# Reading a minibinder interface through its side chains

The starting design is a 71-residue minibinder that lays two helices against its target, a minimal CRISPR polymerase domain-containing protein from an unclassified Flavobacterium.

The target sequence, possibly a single domain of that protein: MHNIYIRIDCDNVGDKIEFALYNDDPETAQKISDSIKINIKWLIDNMNQISKGKVLLIGSDDILFETNEEFFNIQKLENLRQEFFMKTNITLSIGVGISIIDALTNLNIAKISGKNRIILNRHSL

The starting binder: MDEYFKRLERIRRLFEKTGNKELTLFLLNYLRKSARMYYQVMREQGLASEEFEEAFEDIIRRIDELRERVQ

The two are predicted to dock like this:
């Protein structure tokens, strides 16, 4: 049984905050920042519901989650990605792997491939 | 890397103008992640010259220095 690492990153949030500040709209910048804190908490709660595991790292707009083969379900993760977008209008890029480095590599692939997607390698899983 | 140094300077000026520690730290962490991703892509493509690697280390150091000052 292998551990599964899931790295989830909110797309374009920092760009939206910076853009708001440059347009002299600090209220929108703060609203985005406050909203993402709530949305990350929602994301953590839902990850725990769809998969037994634990959060290893919590960033401002990203998380690293650890689970295993027994509890990992790619369709539930895909459903969560879509639910997050429907709730927040923010897309997620997600990398899944059998090591933390593998998950990060797949996240980078998701980002350069157009964002808003899950990348995993079945040969690694 | 020139774009990352320009973005860092803009973040510094935004902090000086607003005094908002939380948003500034968010933007610095966001820039740091973006720079690391760009570095990783360039390295994987065999395009990371010695000058590029030195610039990457420099931007990370400058980001971290500003994070300390903001805190």
């Amino acid at each position: 049984m292998h551990n599964i690492y899931i790295r989830i990153d909110c797309d374009n949030v920092g760009d939206k905050i910076e853009f708001a500040l440059y347009n002299d709209d600090p209220e929108t910048a703060q609203k985005i920042s406050d909203s993402i804190k709530i949305n990350i908490k929602w994301l953590i709660d839902n990850m725990n519901q769809i998969s037994k595991g634990k959060v290893l790292l919590i960033g401002s707009d990203d998380i690293l989650f650890e689970t295993n083969e027994e509890f990992f379900n790619i369709q539930k993760l895909e459903n969560l990605r879509q639910e997050f977008f429907m709730k927040t209008n923010i897309t997620l890029s997600i990398g899944v792997g059998i090591s933390i480095i593998d998950a990060l590599t797949n996240l980078n692939i998701a980002k350069i491939s157009g964002k808003n997607r899950i990348i995993l390698n079945r040969h690694s899983l | 890397m020139d774009e990352y140094f320009k973005r860092l300077e803009r973040i510094r000026r935004l902090f000086e103008k607003t005094g908002n520690k939380e948003l500034t730290l968010f933007l610095l962490n966001y820039l740091r992640k973006s720079a690391r991703m760009y570095y990783q892509v360039m390295r994987e493509q065999g395009l990371a010259s010695e000058e590029f690697e030195e610039a990457f280390e420099d931007i990370i150091r400058r980001i971290d220095e500003l994070r300390e000052r903001v805190q």

On the binder's first helix, Arg7 and Arg10 meet acidic target residues, and Leu14 rests on target Leu21. The second helix sets Phe26 against a largely hydrophobic patch, Tyr30 over target Gly14, and Lys33 among target Asp9, Asp61 and Asp62, then runs on toward target Asn108.

Every structure and outcome here is computed, with no experiment behind it. Each trial alters the best design so far, called the parent sequence, and is compared with it.

## 1. S34K

Is the predicted effect of S34K on affinity enhancing, neutral or detrimental? Enhancing, so Lys34 joins the parent sequence. Neither serine nor lysine keeps a lasting contact with the target from this second-helix position. Elsewhere, binder Met37 picks up target Leu107, while binder Asn20 loses its hydrogen bond to target Gln30. These changes do not clearly explain the gain.

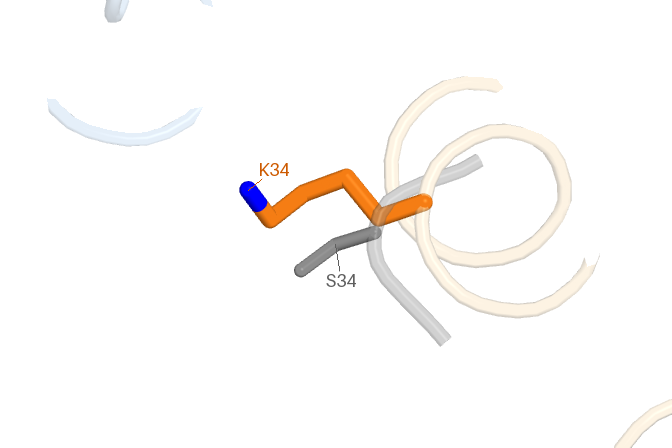
S34K, with the old side chain in gray and the new in orange; target residues, blue in these close-ups, are too distant to appear here. In every panel, a dashed line is a polar contact in that particular model; the text counts only contacts that most of the models share.

## 2. R7E and L23K

Do R7E and L23K improve predicted binding, or are they a liability? They are a severe liability, and the binder can no longer be placed reliably. Its Arg7 forms salt bridges with target Asp15 and Glu18, which a glutamate would probably repel. Its Leu23 nestles against target Leu21, Ala29 and Gln30, where a charge may be costly to bury. Either substitution could be responsible, and neither is kept.

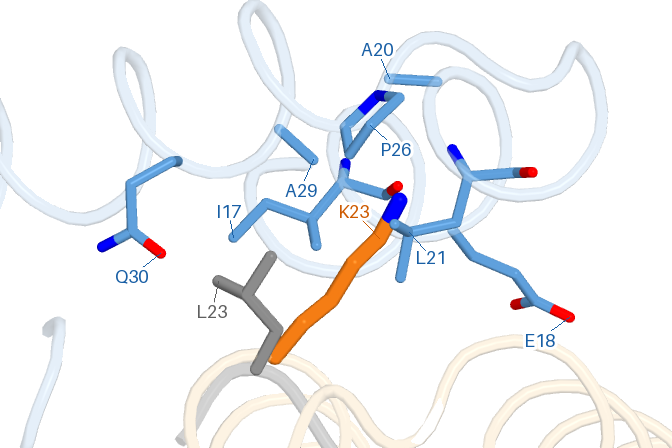
L23K, overlaid on the parent's pose, near target Leu21, Ala29 and Gln30.

## 3. M37L and Q40F

How do M37L and Q40F alter the way the binder recognises the target? Predicted recognition improves greatly, and both are carried forward. On the second helix, Met37 touches target Leu107 and Asn108, whereas Leu37 meets Asn108 and Lys111. Binder Gln40 contacts target Leu104 and hydrogen-bonds to Thr105, while Phe40 lies against Thr105 and Asn108. The new side chains may cover this target helix more snugly, though the trial cannot divide the credit.

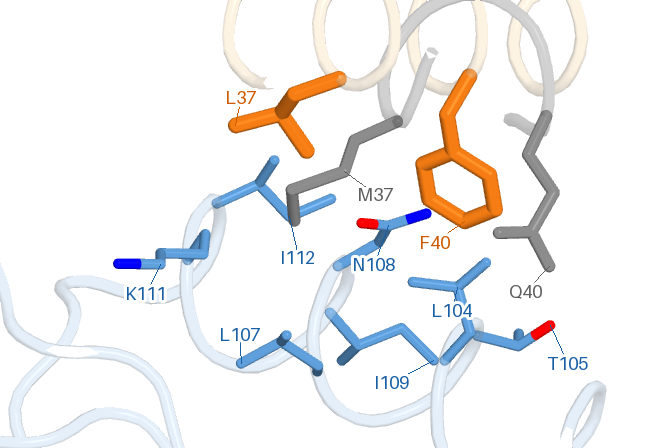
M37L and Q40F beside target Thr105, Asn108 and Lys111.

## 4. F26H

Is F26H expected to raise affinity, leave it alone or lower it? It leaves predicted affinity about the same, so Phe26 stays. The phenyl ring contacts target Val13, Ile17, Ile36, Ser60 and Asp61. Histidine gives up Val13 and Ile36 but hydrogen-bonds to target Ser33 and Asp61, and binder Asn29 adds a bond to target Ser60. The polar gains appear to offset the lost packing here.

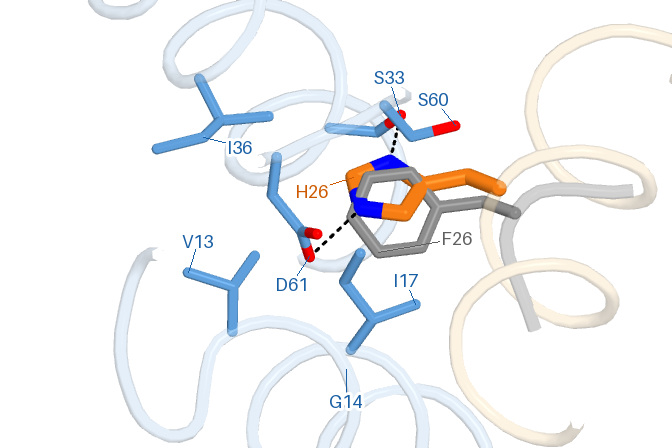
F26H among target Val13, Ile17, Ser33, Ile36, Ser60 and Asp61.

## 5. L14I and L27F

Do L14I and L27F help modelled binding or hurt it? They hurt it, and both leucines stay. On the first helix, Ile14 still reaches target Leu21. On the second, Leu27 touches target Ile17 and Glu18, but Phe27 keeps only Glu18. The larger ring may fit poorly, although a cost from isoleucine's different branching cannot be excluded.

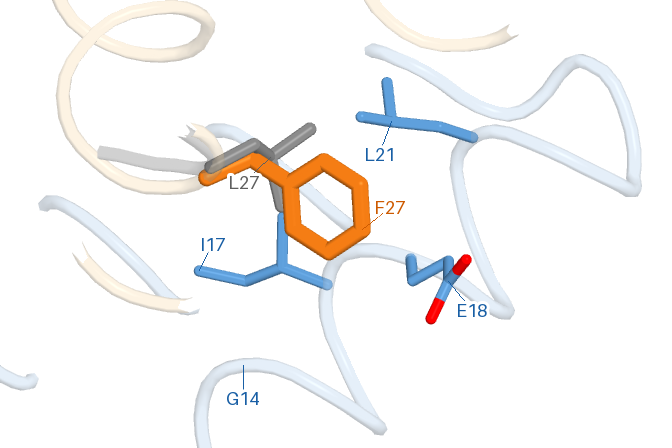
L27F beside target Gly14, Ile17, Glu18 and Leu21.

## 6. Y30H and L37Y

What do Y30H and L37Y do to recognition? It is predicted to worsen sharply, and the pair is dropped. Like Tyr30, His30 covers target Gly14 and hydrogen-bonds to Asp15, but it loses the packing against that aspartate. Binder Tyr37 keeps target Lys111 and trades Asn108 for Ile112. Too small a ring at one site, too much bulk at the other, or both may explain the decline.

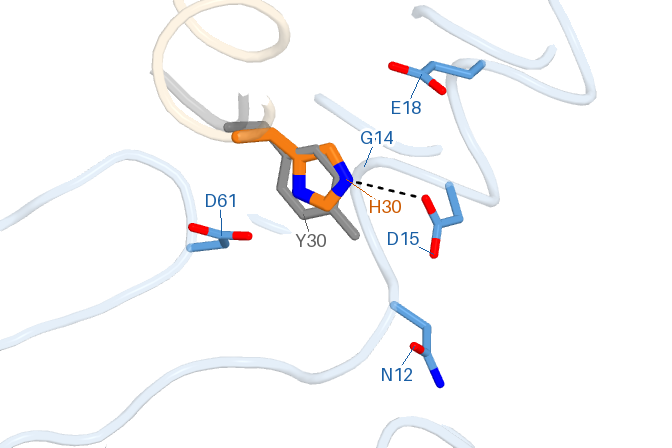
Y30H near target Gly14 and Asp15.

## 7. E22D and F40K

Are E22D and F40K enhancing, neutral or detrimental for computed affinity? Strongly detrimental: no dependable bound arrangement emerges, and the parent sequence stands. Binder Glu22 pairs with target Lys37, which the shorter aspartate may struggle to reach. Lysine at binder position 40 removes the ring that covers target Thr105 and Asn108. Without a trustworthy structure, both explanations remain guesses.

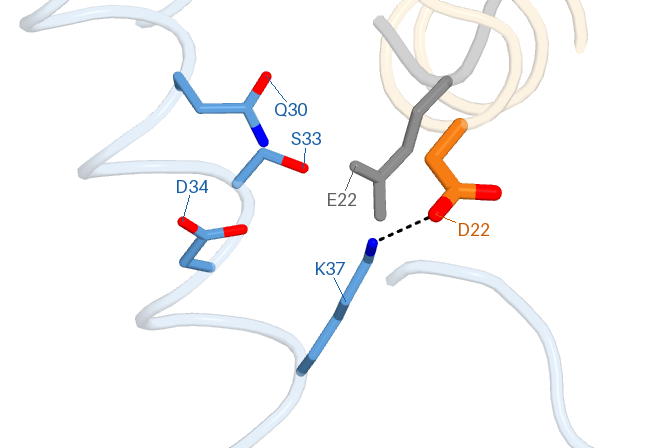
E22D with target Gln30, Ser33, Asp34 and Lys37.

## 8. Q45E

Does Q45E improve binding, or is it a liability? Neither; it is predicted to be about neutral and is not kept. Position 45 lies far along the binder's second helix, where neither glutamine nor glutamate consistently engages the target, so the added charge probably has little to act on.

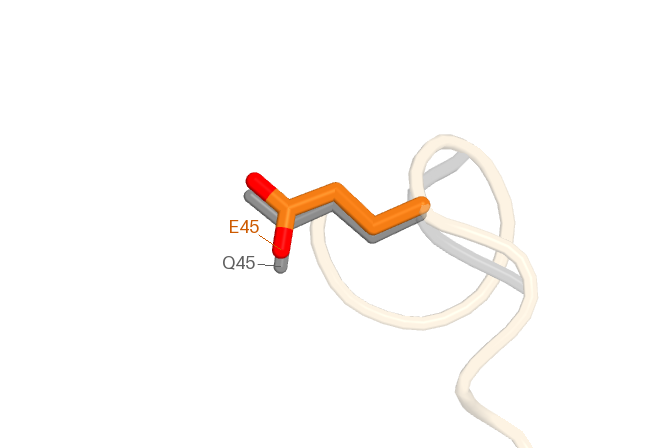
Q45E, with no target residue near enough to draw.

## 9. Y30K and K33R

How does recognition respond to Y30K and K33R? It becomes far worse in the prediction, and both are discarded. Binder Lys30 still touches target Gly14 but pairs with Asp61, abandoning tyrosine's hold on Asp15. Binder Arg33 keeps the salt bridges to target Asp61 and Asp62 and adds a hydrogen bond to Ser60, yet loses Asp9. The whole binder shifts, suggesting that this acidic region needs the proper geometry as well as positive charge.

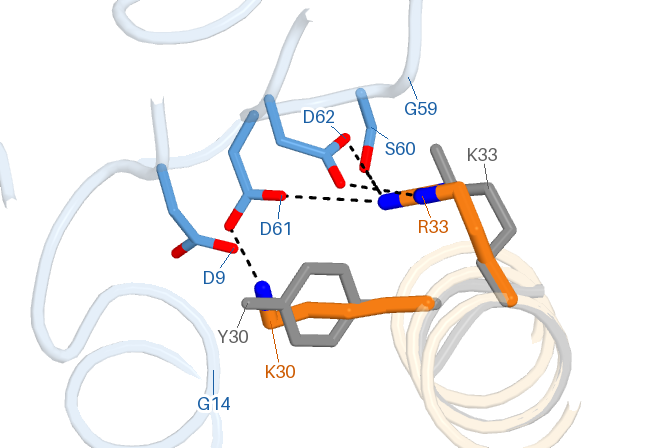
Y30K and K33R near target Asp9, Gly14, Asp61 and Asp62, with the parent overlaid on the variant's pose.

## 10. E22R and F26L

Are E22R and F26L an asset to predicted binding or a liability? A major liability, so neither is retained. Binder Arg22 reaches the backbone of target Ser33, but puts a positive charge against Lys37 where glutamate offers a salt bridge. Binder Leu26 keeps target Ile17 and Ser60 while losing Val13, Ile36 and Asp61. Charge mismatch and a less well filled patch could both contribute.

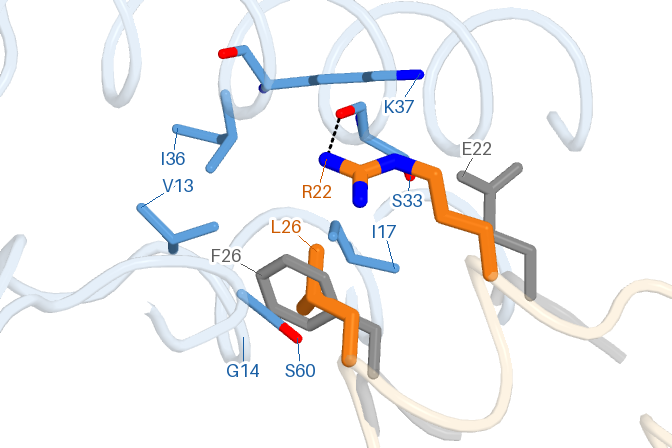
E22R and F26L among target Val13, Ile17, Ser33, Ile36 and Lys37.

## 11. T18M

Does T18M help modelled binding or hinder it? It helps, and Met18 enters the parent sequence. Near the end of the first helix, threonine has no persistent partner on the target. The longer, flexible methionine reaches target Leu21 and Pro26, plausibly extending the hydrophobic part of the interface. Binder Arg10 also regains a salt bridge to target Glu18.

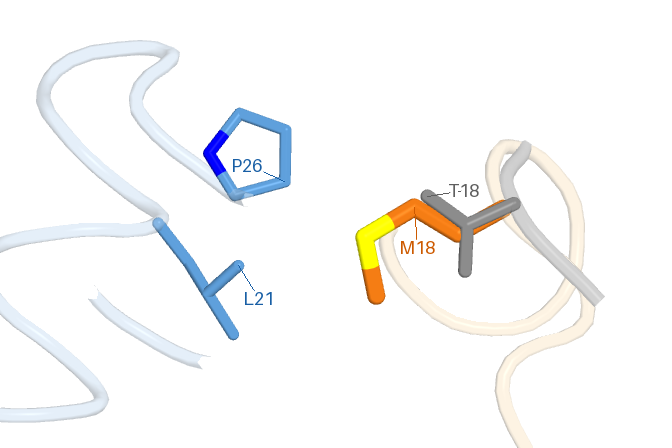
T18M beside target Leu21 and Pro26.

## 12. M18R and F26H

How do M18R and F26H change recognition of the target? Computed recognition worsens, and the parent sequence is unchanged. Binder Arg18 keeps target Pro26 and finds a salt bridge with Asp24, but lets go of Leu21. Binder His26 again exchanges target Val13 and Ile36 for hydrogen bonds. The new polar contacts seem insufficient to repay the lost hydrophobic ones, and the bridge from binder Arg10 to target Glu18 disappears too.

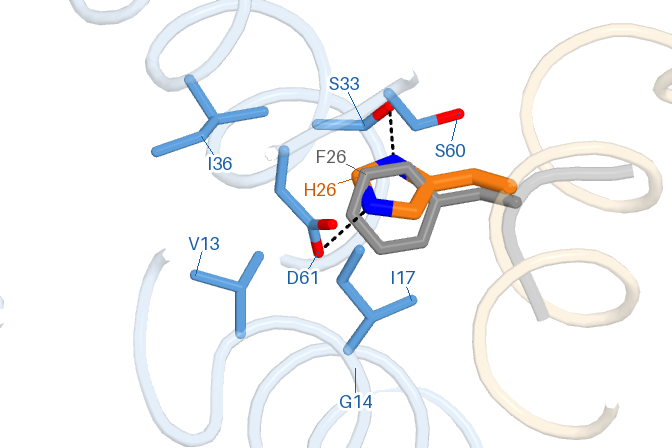
F26H, made alongside M18R, with target Val13, Ile17, Ser33, Ile36 and Asp61.

## 13. F26H

With Met18 in place, is F26H alone enhancing, neutral or detrimental for predicted affinity? Detrimental, so Phe26 remains. Histidine makes much the same trade as in trial 4, bonding to target Ser33 and Asp61 while leaving Val13 and Ile36. This time binder Leu37 also loses target Ile112. The contacts do not fully explain the difference, but a substitution tolerated in one background can evidently be costly in another.

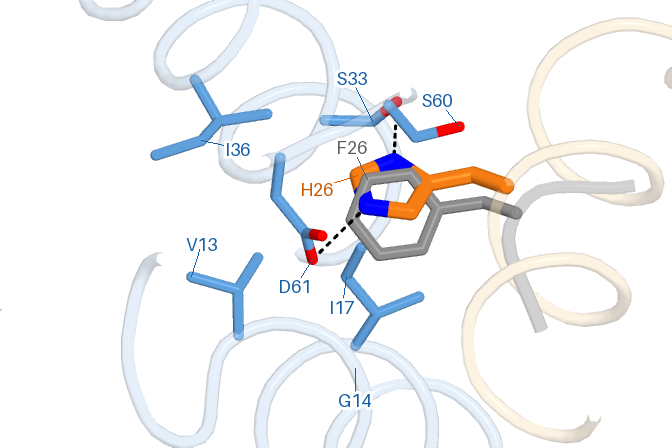
F26H surrounded by target Val13, Ile17, Ser33, Ile36 and Asp61.

## 14. E22L

Does E22L benefit computed binding, or set it back? It sets it back and is rejected. Near the start of the second helix, Glu22 sits close to the like charge of target Asp34, but leans on target Lys37 and forms a salt bridge with it. Leucine holds on to nothing, which suggests that the attraction outweighs the nearby repulsion.

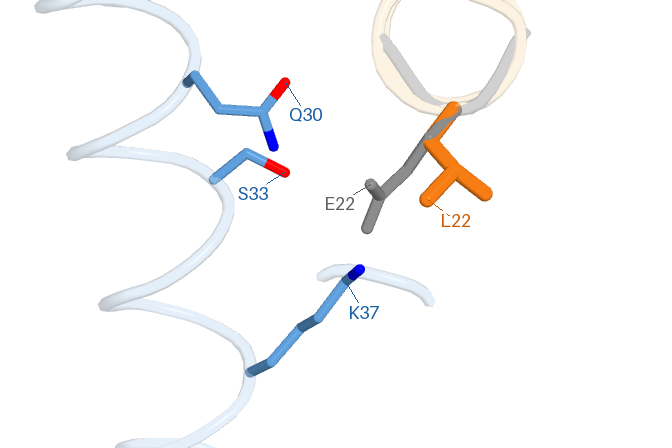
E22L near target Gln30, Ser33 and Lys37.

## 15. Y30P

What happens to recognition with Y30P? It is predicted to deteriorate badly, leaving the binder's placement uncertain, so Tyr30 stays. Tyrosine lies over target Gly14 and Asp15, with hydrogen bonding that includes the aspartate's backbone. Proline cannot mimic this and, lacking a backbone amide hydrogen, probably also distorts the binder's second helix.

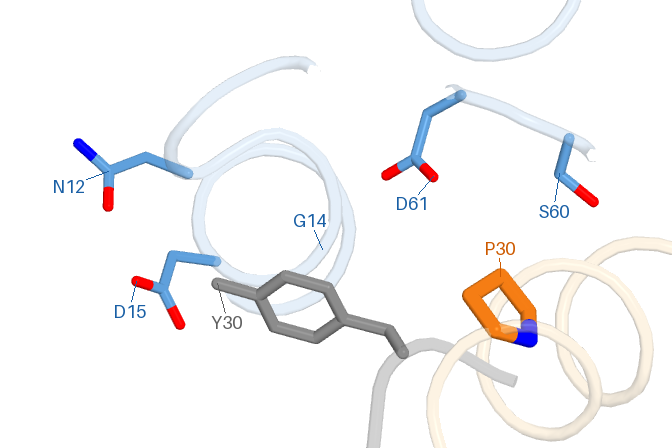
Y30P with target Asn12, Gly14, Asp15 and Asp61.

## 16. V41K

Does V41K enhance expected affinity, reduce it or make no difference? It makes little difference and is not adopted. Valine and lysine alike only graze target Ile112, so this second-helix position is probably peripheral enough to accept a charge. Small rearrangements elsewhere bring no net gain.

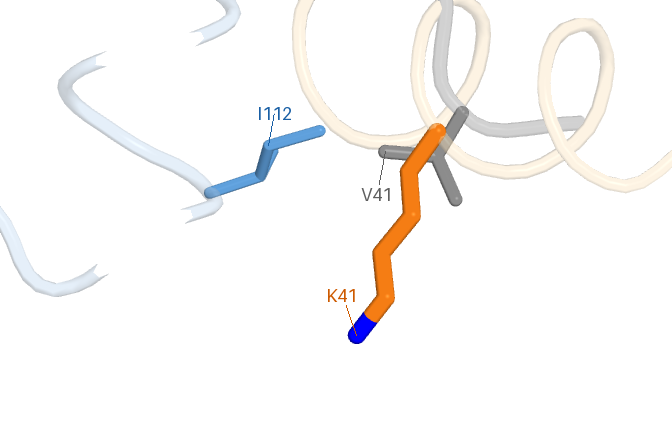
V41K beside target Ile112.

## 17. E16M

Is E16M a help or a hindrance to predicted binding? Neither, and Glu16 stays. Neither side chain settles against the target from this first-helix position. Comparison with Met18 suggests that an added methionine pays off when there is a surface within its reach.

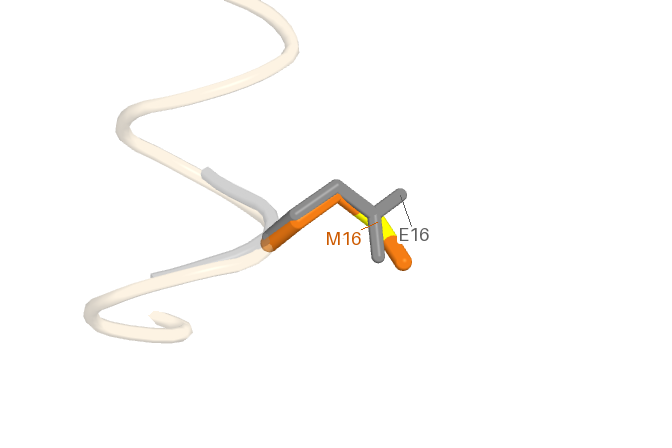
E16M, with no target residue within drawing distance.

## 18. F40Q

How does F40Q alter the way the binder recognises the target? Modelled recognition worsens, so Phe40 is kept. The restored glutamine touches and hydrogen-bonds to target Asn108 but misses Thr105, which the ring also covers. Because binder Leu37 is unchanged, this reversal isolates a contribution from Phe40, probably through its broad, flat surface.

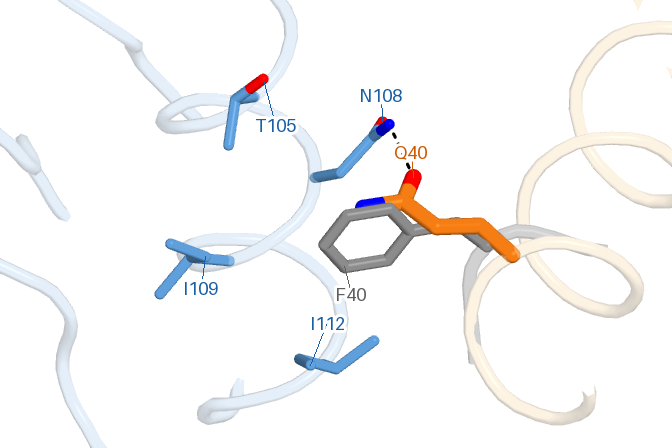
F40Q beside target Thr105, Asn108, Ile109 and Ile112.

## The resulting design

The best design comes from trial 11 and carries T18M, S34K, M37L and Q40F. Its predicted binding is far better than that of the starting design, and its interface is modelled with confidence.

Its sequence: MDEYFKRLERIRRLFEKMGNKELTLFLLNYLRKKARLYYFVMREQGLASEEFEEAFEDIIRRIDELRERVQ

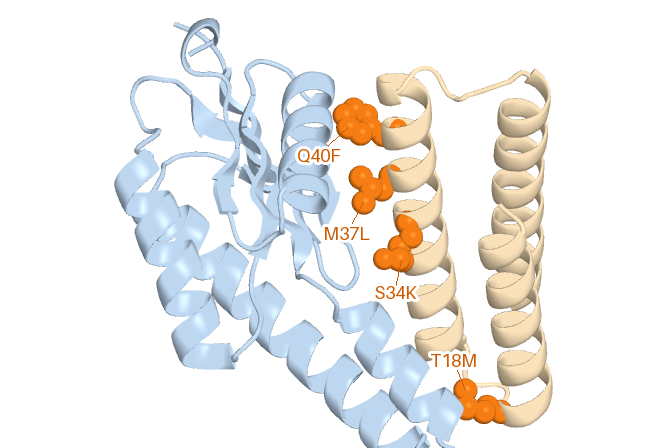
The final complex, with the target in pale blue, the binder in pale orange and the side chains that differ from the start as orange spheres.

## What this target wants from a binder

The predictions favor a row of aromatic side chains along the binder's second helix: Phe26 against target Val13, Ile17 and Ile36, Tyr30 over target Gly14 and Asp15, and Phe40 on target Thr105 and Asn108. On the first helix, they favor a long hydrophobic side chain, Met18, that reaches target Leu21 and Pro26. Binder leucines 14, 23, 27 and 37 complete the packing, though none is tested alone.

Around these, the favored design matches charges. Binder Glu22 pairs with target Lys37, binder Arg7 and Arg10 face the target's Asp15 and Glu18 patch, and binder Lys33 meets target Asp9, Asp61 and Asp62. Binder Lys34 is also preferred, for no evident structural reason, while the substitutions tried at positions 16, 41 and 45 matter little.

The predictions argue against proline at binder position 30, removing the acid at 22, and exchanging the phenyl rings for hydrogen-bonding side chains, a trade that at best breaks even. Paired substitutions add more tentative warnings against reversing the charge at binder position 7, putting lysine in place of the packed residues at 23, 30 or 40, and enlarging the leucines at 27 or 37 into aromatics.